An exposed patch that mixes oily and charged side chains poses a chemical problem: a binder must cover the nonpolar surface while compensating any polar groups it takes out of water. The patch here belongs to a DUF2187 domain-containing protein from Lactobacillaceae, and the binder is an antibody Fv.

Target: MAVELKIGDYVAGKKFASLEHDFKGEIEKVYENSVLILIKEFQKADEPIVNEYNHRAVVRKDDAKLIKAAPKPKVVPEKED

Starting antibody: VH: QVQLVQSGAEVKKPGSSVKVSCKASGGFDPAARTSWVRQAPGQGLEWMGGIIQALGILNYAQKFQGRVTITADESTSTAYMELSSLRSEDTAVYYCARHRVLLSGDDIKYIWGQGTMVTVSS VL: DIQMTQSPSTLSASVGDRVTITCRASQSRKHLFAWYQQKPGKAPKLLIYKASTLQSGVPSRFSGSGSGTEFTLTISSLQPDDFATYYCQQASITTSTFGGGTKVEIK

Folding the sequences together gives this model.
């Protein structure tokens, strides 16, 4: 099932570069092909690298798996005028 | 085929400042660091500092700390390097360079601007 | 800052020679380790990234290797187009450093 990622979604991010383990966090920005994740959960062994990354990571959308969707914005019905 | 296009050559007096721009034709890349590298005539490459705007990360080489300021504007996809208190030893070609450091997968691309000659003379 | 020692600083060689250039880094970050070729008046050209991956369009006579903190660039059979200056670079998220360069000259 294809789910469009959005700001506020909680996701699992696939490890890359110097990170040795997958991590979890909240999407702060959505770009055309990637997302910026605020890292909230990570393995202790990765802590020095997570600190170096300022607790953020950019991953491809295909490498971010939805855990918990953010609440959808409330849609205000359009007035007839 | 992203290109980095830098501002033109400058001639400066000692004690002044220079600000060089670097515009990316492919737009903002959240996974990329933009670095500034200089090369004095007949000398090697010298990393001055870099910015990863998406993460709010900004670092300078110790040699340039206090004289260099690196900024970026996401909306125009342009990075800037300002070097203050210029000396004759700062005469060099200044390059911007971009490489991806934060994206999953193996697509690490290194792209260089054409260089900006800065001449510091009395 | 990352400490980087590149050797030799100058190398004289003949066409057809095997050339080896070495960089020793203070940290082992091979996914951000690269080799460049530079000719006078030109920006550096990427040859090798991730320590051993050949950039598209670079001749296969160029190869890179690395173990721990020691990295090498090898040209298996030097060609006339290969007379240039070569630089290693190691980066992290916070810093980057270039080696001092190796000028490869015709003998």
């Amino acid at each position: 099932m294809a789910v469009e990622l959005k700001i506020g979604d909680y996701v699992a991010g696939k490890k890359f570069a110097s990170l040795e383990h997958d991590f979890k966090g909240e999407i702060e920005k959505v770009y055309e092909n990637s997302v910026l994740i605020l890292i909230k959960e990570f393995q202790k062994a990765d802590e020095p690298i997570v600190n170096e990354y300022n607790h953020r990571a950019v991953v491809r959308k295909d490498d971010a798996k939805l855990i918990k969707a953010a609440p959808k914005p409330k849609v205000v019905p359009e007035k007839e005028d | 085929q992203v290109q980095l296009v830098q501002s033109g050559a400058e001639v400066k007096k000692p004690g002044s400042s220079v600000k060089v721009s670097c515009k990316a034709s492919g737009g903002f890349d959240p996974a990329a660091r933009t670095s500034w590298v200089r090369q004095a005539p007949g000398q090697g490459l010298e990393w001055m500092g870099g910015i990863i705007q998406a993460l709010g990360i900004l670092n300078y080489a110790q040699k340039f700390q206090g004289r260099v300021t690196i900024t970026a504007d996401e909306s125009t996809s342009t990075a800037y390097m300002e070097l203050s208190s210029l000396r004759s030893e700062d005469t060099a070609v200044y390059y911007c360079a971009r490489h991806r450091v934060l994206l999953s997968g193996d697509d690490i691309k290194y792209i260089w601007g054409q260089g900006t000659m800065v001449t510091v003379s009395s | 800052d990352i400490q980087m020692t590149q050797s030799p600083s100058t190398l004289s060689a003949s066409v057809g020679d095997r050339v080896t250039i070495t960089c020793r880094a203070s940290q082992s970050r091979k996914h951000l380790f690269a080799w460049y070729q530079q000719k006078p008046g030109k920006a550096p050209k990427l040859l090798i990234y991730k320590a051993s991956t050949l950039q598209s369009g670079v001749p296969s006579r160029f190869s890179g290797s690395g173990s721990g903190t020691e990295f090498t660039l090898t040209i298996s059979s030097l060609q006339p187009d290969d007379f240039a200056t070569y630089y290693c670079q190691q980066a992290s998220i916070t810093t980057s450093t270039f080696g001092g360069g190796t000028k490869v000259e015709i003998k």

Binding was never measured, and every structure and outcome here is a computer prediction. H: and L: mark the antibody's heavy and light chains, each numbered sequentially, while target residues have no prefix. Each step mutates the template, the best design so far.

Problem: Step 1 puts valine in place of H:Phe28, serine in place of H:Ile57 and phenylalanine in place of L:His31. H:Phe28 touches Tyr31, H:Ile57 meets Tyr53 and Asn54, and L:His31 hydrogen-bonds to Ser18. What happens?

Solution: The modelled interaction gets weaker, so the template stays. The variant cannot be placed reliably on the target, leaving the cause unknown.

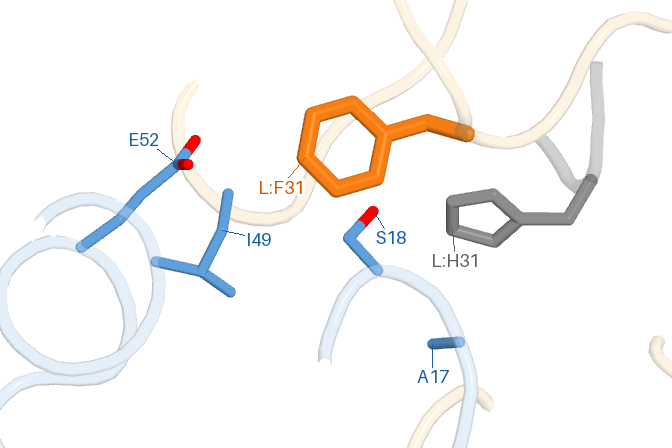
Phenylalanine (new, orange) in place of L:His31 (old, gray), overlaid on the earlier pose near Ala17 and Ser18 (target, blue). These views use one predicted model apiece and draw its polar contacts as dashes; the text follows the consensus of the predictions, so the two can differ.

Problem: Step 2 tries methionine in place of H:Pro30, glutamate in place of H:Leu55 and serine in place of L:Thr94. The proline rests on Tyr31 and Val58, the leucine lies against Arg56, and the threonine hydrogen-bonds to Glu52. How does binding respond?

Solution: The step is predicted to be severely damaging. No dependable pose emerges, though losing two nonpolar contacts could contribute.

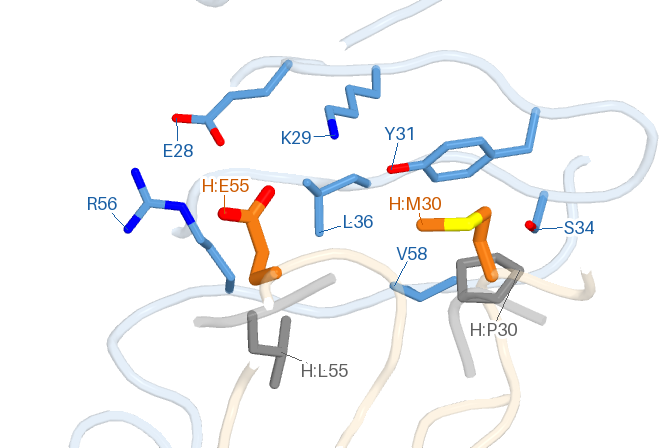
Glutamate in place of H:Leu55 and methionine in place of H:Pro30, with Tyr31, Arg56 and Val58.

Problem: Step 3 brings glutamine in place of H:Phe28, histidine in place of H:Ser104 and glycine in place of H:Asp107. The phenylalanine touches Tyr31, the serine hydrogen-bonds to Arg60 and Asp63, and the aspartate grazes Arg60. What follows?

Solution: These mutations are predicted to impair binding. H:His104 bonds to Arg60 but not Asp63, and the other two make no stable contact. L:His31 also leaves Ser18, suggesting a widespread loosening.

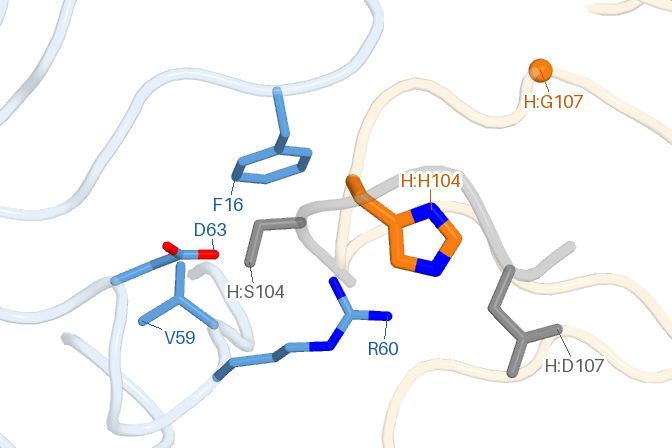
Histidine in place of H:Ser104 and glycine in place of H:Asp107, with Arg60 and Asp63.

Problem: Step 4 has serine in place of H:Leu102, aspartate in place of H:Gly105 and tryptophan in place of L:Leu32. H:Leu102 contacts Tyr53 and Val58, the glycine skims Arg60, and L:Leu32 has no regular partner. What is the effect?

Solution: The modelled interaction gets stronger, and this becomes the template. H:Ser102 touches Phe16 and hydrogen-bonds to the Val58 backbone, while H:Asp105 only brushes Ala17 and L:Trp32 only brushes Tyr53. Satisfying a backbone polar group may help offset the bonds H:Ser104 loses, although no mutation is tested alone.

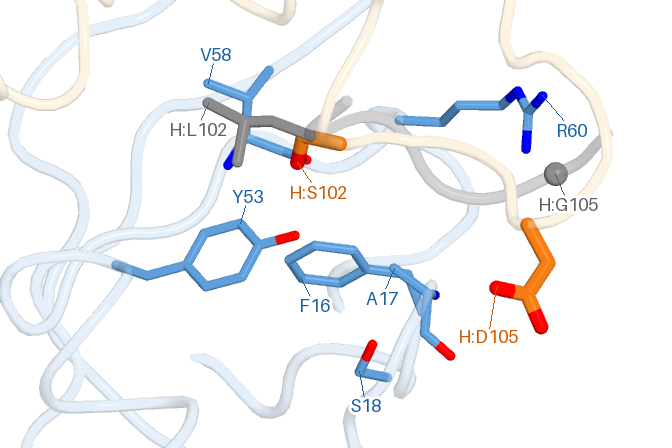
Serine in place of H:Leu102 and aspartate in place of H:Gly105, with Phe16, Ala17 and Val58.

Problem: Step 5 sets leucine in place of L:Phe33, tyrosine in place of L:Ser92 and arginine in place of L:Ile93. The phenylalanine lacks stable target contact, the serine grazes Glu52, and the isoleucine meets Glu52 and Tyr53. Which way does binding move?

Solution: The combination is predicted to be advantageous, and all three mutations join the template. L:Tyr92 lies against Ser18 and Ile49, while L:Arg93 touches Ile49 and forms a salt bridge with Glu52. L:Leu33 stays out of contact, but H:Leu55 and H:Val101 now reach Phe16. Charge pairing and broader nonpolar burial plausibly both help.

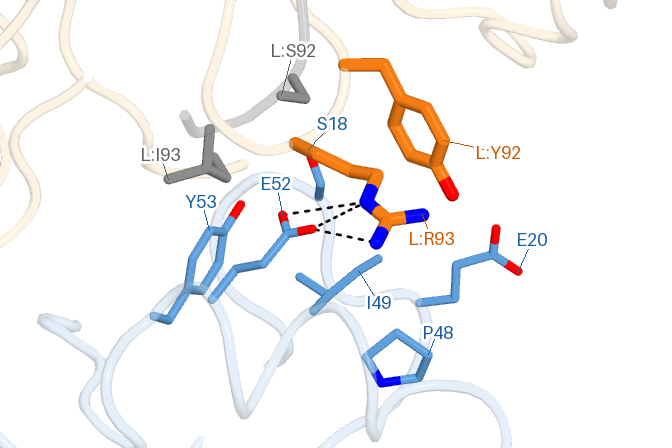
Arginine in place of L:Ile93 and tyrosine in place of L:Ser92 near Ser18, Ile49 and Glu52, with the old binder overlaid on the new pose.

Problem: Step 6 puts phenylalanine in place of H:Ala54, leucine in place of H:Ile57 and glutamate in place of H:Asp107. The alanine skims Tyr31, Leu36 and Val58, the isoleucine touches Tyr53, and the aspartate pairs with Arg60. What results?

Solution: The modelled interaction gets much weaker. H:Phe54 makes broad contact, including Phe16 and Ala57, but H:Leu55 loses both and its Asn54 bond. The Arg60 salt bridge also disappears. The ring may be displacing its neighbor.

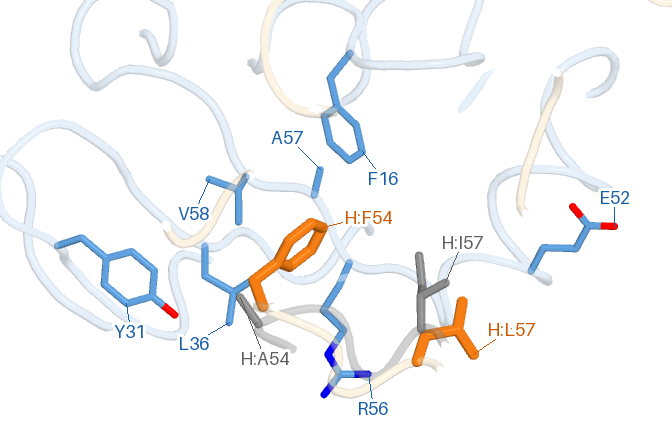
Phenylalanine in place of H:Ala54 and leucine in place of H:Ile57, with Phe16, Leu36 and Glu52.

Problem: Step 7 tries phenylalanine in place of H:Leu55, serine in place of H:Leu103 and glutamine in place of L:Arg93. H:Leu55 covers Phe16 and Arg56 through Val58, H:Leu103 covers Lys15 through Ala17, and the arginine pairs with Glu52. How does it fare?

Solution: It is predicted to be damaging. H:Phe55 adds Leu36 and Tyr53, H:Ser103 bonds to Asp63, and L:Gln93 bonds to Glu52 without a charge. Lost salt bridges to Glu52 and Arg60 may outweigh these additions.

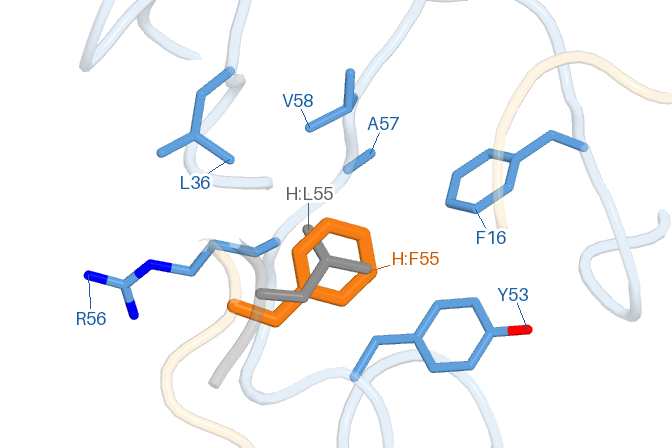
Phenylalanine in place of H:Leu55, with Phe16, Leu36 and Tyr53.

Problem: Step 8 uses tyrosine in place of H:Leu55 and methionine in place of both L:Trp32 and L:Arg93. The leucine touches Phe16, the tryptophan now covers Ala17 and Ser18, and the arginine pairs with Glu52. What changes?

Solution: The modelled interaction weakens. H:Tyr55 bonds to the Val58 backbone but leaves Phe16, L:Met32 scarcely reaches Ser18, and L:Met93 meets Glu52 uncharged. H:Val101 also releases Phe16 and Ala17, so uncovering that target loop is a likely cost.

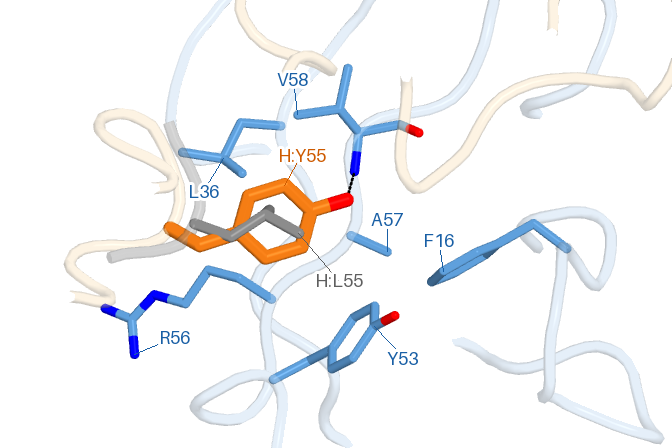
Tyrosine in place of H:Leu55, with Phe16, Tyr53 and Val58.

Problem: Step 9 has tyrosine in place of H:Leu103, glutamine in place of H:Asp107 and asparagine in place of L:Arg93. The leucine lies along Lys15 through Ala17, and the others form salt bridges with Arg60 and Glu52, respectively. What happens?

Solution: The step is predicted to be tolerated, with binding about unchanged, and the template stays. H:Tyr103 meets Arg60, H:Gln107 meets Ala17, and L:Asn93 meets Glu52. New contacts elsewhere with Tyr53 and Ser18 may compensate for the missing bridges.

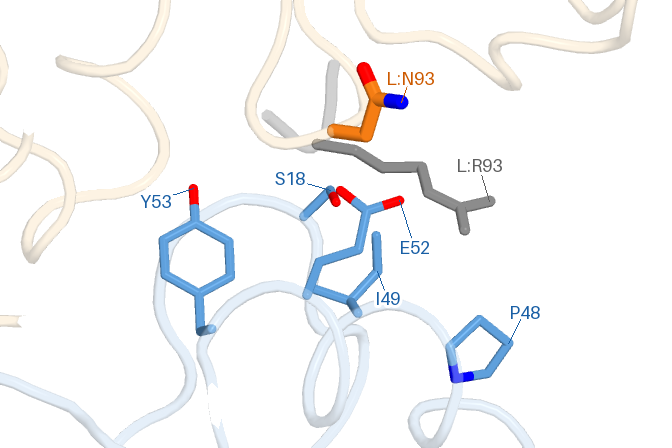
Asparagine in place of L:Arg93, with Ile49 and Glu52.

Problem: Step 10 repeats tyrosine in place of H:Leu103 and asparagine in place of L:Arg93, now with arginine in place of H:Pro30, which rests on Tyr31 and Val58. What does this grouping do?

Solution: It is predicted to impair binding greatly. H:Arg30 keeps Tyr31 but loses Val58, H:Tyr103 sits on Phe16 and Asp63, and H:Leu55 and H:Val101 leave Phe16. Comparison with step 9 points to losing the compact, rigid proline, although the variants also differ at H:107.

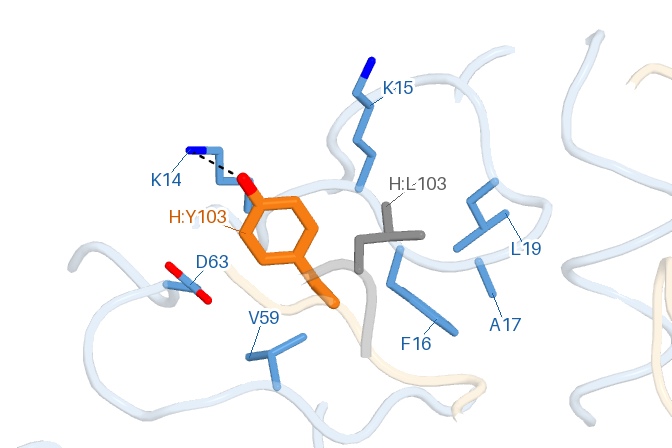
Tyrosine in place of H:Leu103, with Phe16 and Asp63.

Problem: Step 11 brings tyrosine in place of H:Leu55, glycine in place of H:Arg100 and phenylalanine in place of L:Tyr92. The leucine touches Phe16, the arginine has no consistent target partner, and L:Tyr92 spans Ser18 and Ile49. What follows?

Solution: The prediction is a weaker interaction. H:Gly100 makes no contact, and L:Phe92 keeps only Ser18. As in step 8, H:Tyr55 and H:Val101 both miss Phe16, suggesting that tyrosine fits poorly here.

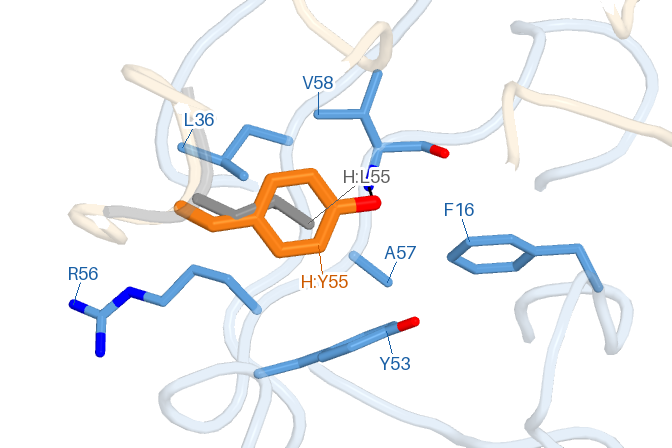
Tyrosine in place of H:Leu55, with Phe16, Arg56 and Val58.

Problem: Step 12 sets valine in place of H:Phe28, isoleucine in place of H:Gly56 and phenylalanine in place of H:Ile57. The originals contact Tyr31, Asn54 and Tyr53, respectively. How does binding respond?

Solution: The predicted damage is large. H:Ile56 and H:Phe57 keep their partners, but H:Val28 loses Tyr31, and contacts with Ala17, Glu20 and Arg60 fade elsewhere. Valine may be too short, and replacing glycine may strain its loop.

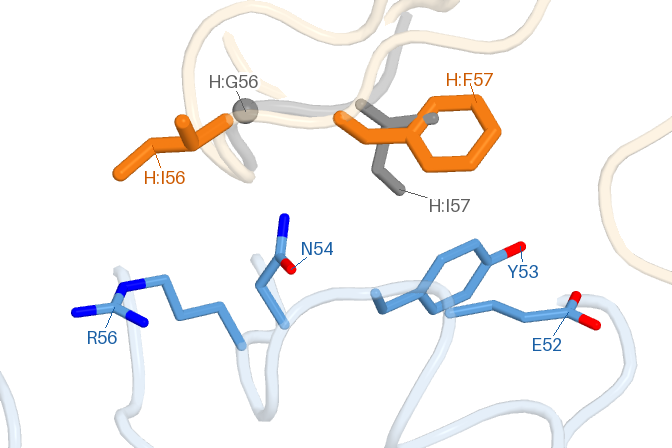
Phenylalanine in place of H:Ile57 and isoleucine in place of H:Gly56, with Tyr53 and Asn54.

Problem: Step 13 tries tyrosine in place of H:Phe28, leucine in place of H:Ile57 and glutamate in place of H:Leu103. The originals touch Tyr31, Tyr53 and the Lys15 to Ala17 stretch, respectively. What is the effect?

Solution: The trio is predicted to improve binding and enters the template. H:Tyr28 and H:Leu57 keep the same partners, H:Glu103 only grazes Lys15 and Arg60, and H:Asp107 loses its salt bridge. An acid may suit those basic neighbors, but the contacts do not explain the gain.

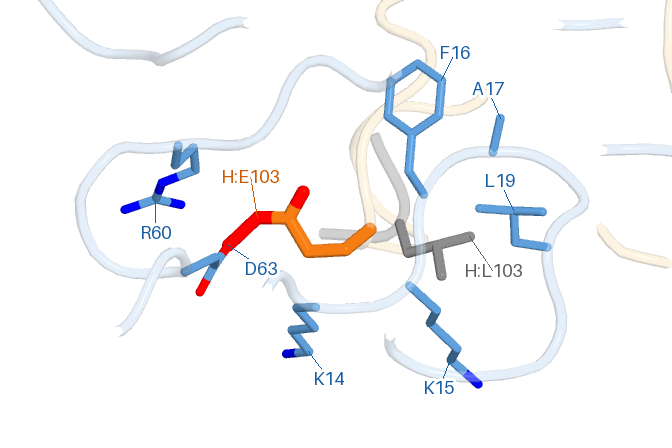
Glutamate in place of H:Leu103, with Lys15 and Arg60.

Problem: Step 14 puts alanine in place of H:Gly56, phenylalanine in place of H:Glu103 and asparagine in place of L:Tyr92. The glycine backbone bonds to Asn54, the glutamate skims Lys15 and Arg60, and the tyrosine covers Ser18 and Ile49. What results?

Solution: The modelled interaction becomes far weaker. H:Phe103 gains Ser34 and Val58 through Arg60, but H:Ala56 loses the bond and L:Asn92 disengages. Those losses probably outweigh the added packing.

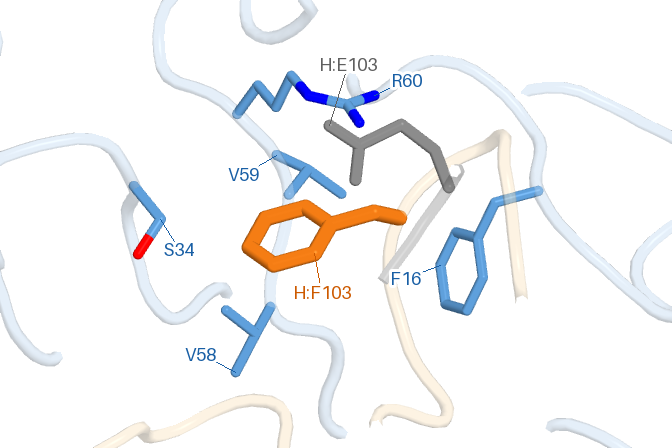
Phenylalanine in place of H:Glu103 near Val58 and Arg60, with the old binder overlaid on the new pose.

Problem: Step 15 uses glutamine in place of H:His99, serine in place of L:Lys30 and leucine in place of L:Thr94. The histidine lacks stable target contact, the lysine pairs with Glu20, and the threonine touches Glu52 and Tyr53. How does it fare?

Solution: Binding is predicted to be impaired. H:Gln99 remains out of contact and L:Leu94 keeps both partners, but L:Ser30 hardly reaches Glu20. The lost salt bridge may matter, as may lost backbone bonds from H:Gly56 to Asn54 and L:Arg93 to Ser18.

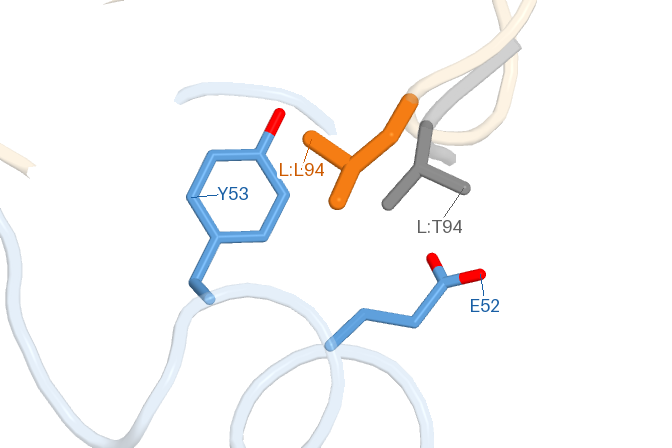
Leucine in place of L:Thr94, with Glu52 and Tyr53.

Problem: Step 16 repeats serine in place of L:Lys30 and leucine in place of L:Thr94, now with phenylalanine in place of H:Ala32, which has no regular target partner. What happens?

Solution: The modelled interaction is about unchanged, and the template stays. H:Phe32 makes no stable contact itself, but nearby H:Asp29 gains a hydrogen bond to Ser34 and a salt bridge with Arg60, perhaps balancing the loss at Glu20.

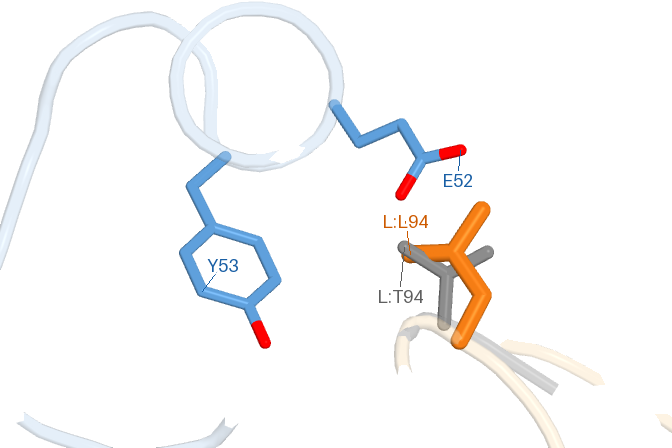
Leucine in place of L:Thr94, shown beside Glu52 and Tyr53.

The best design is that of step 13, which also carries the mutations of steps 4 and 5. It is predicted to bind far better than the starting antibody, with moderate confidence in the modelled interface.

Final antibody: VH: QVQLVQSGAEVKKPGSSVKVSCKASGGYDPAARTSWVRQAPGQGLEWMGGIIQALGLLNYAQKFQGRVTITADESTSTAYMELSSLRSEDTAVYYCARHRVSESDDDIKYIWGQGTMVTVSS VL: DIQMTQSPSTLSASVGDRVTITCRASQSRKHWLAWYQQKPGKAPKLLIYKASTLQSGVPSRFSGSGSGTEFTLTISSLQPDDFATYYCQQAYRTTSTFGGGTKVEIK

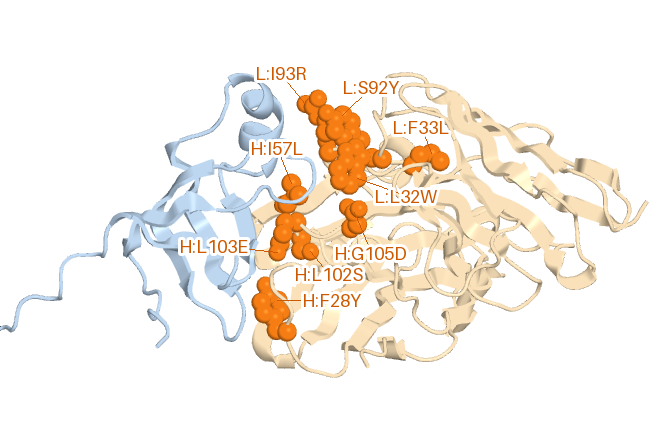
The final complex, with the target pale blue, the binder pale orange and side chains that differ from the start as orange spheres.

The predictions favor modest nonpolar side chains at the center: H:Pro30 on Tyr31 and Val58, H:Leu55 on Phe16 and Arg56 through Val58, H:Leu57 on Tyr53, and H:Val101 on Phe16 and Ala17. Around them they favor aromatics, with H:Tyr28 on Tyr31, L:Trp32 on Ala17 and Ser18, and L:Tyr92 on Ser18 and Ile49. Positive charges at L:Lys30 and L:Arg93 complement Glu20 and Glu52, though other contacts can apparently compensate for either, and polar H:Ser102 and H:Glu103 belong to the favored combinations.

Since mutations come in groups, the cautions are inferences. The predictions favor keeping H:Gly56 and H:Pro30, retaining rings at H:28 and L:92, and avoiding rings at H:54 and H:55, where extra local contact comes with losses elsewhere.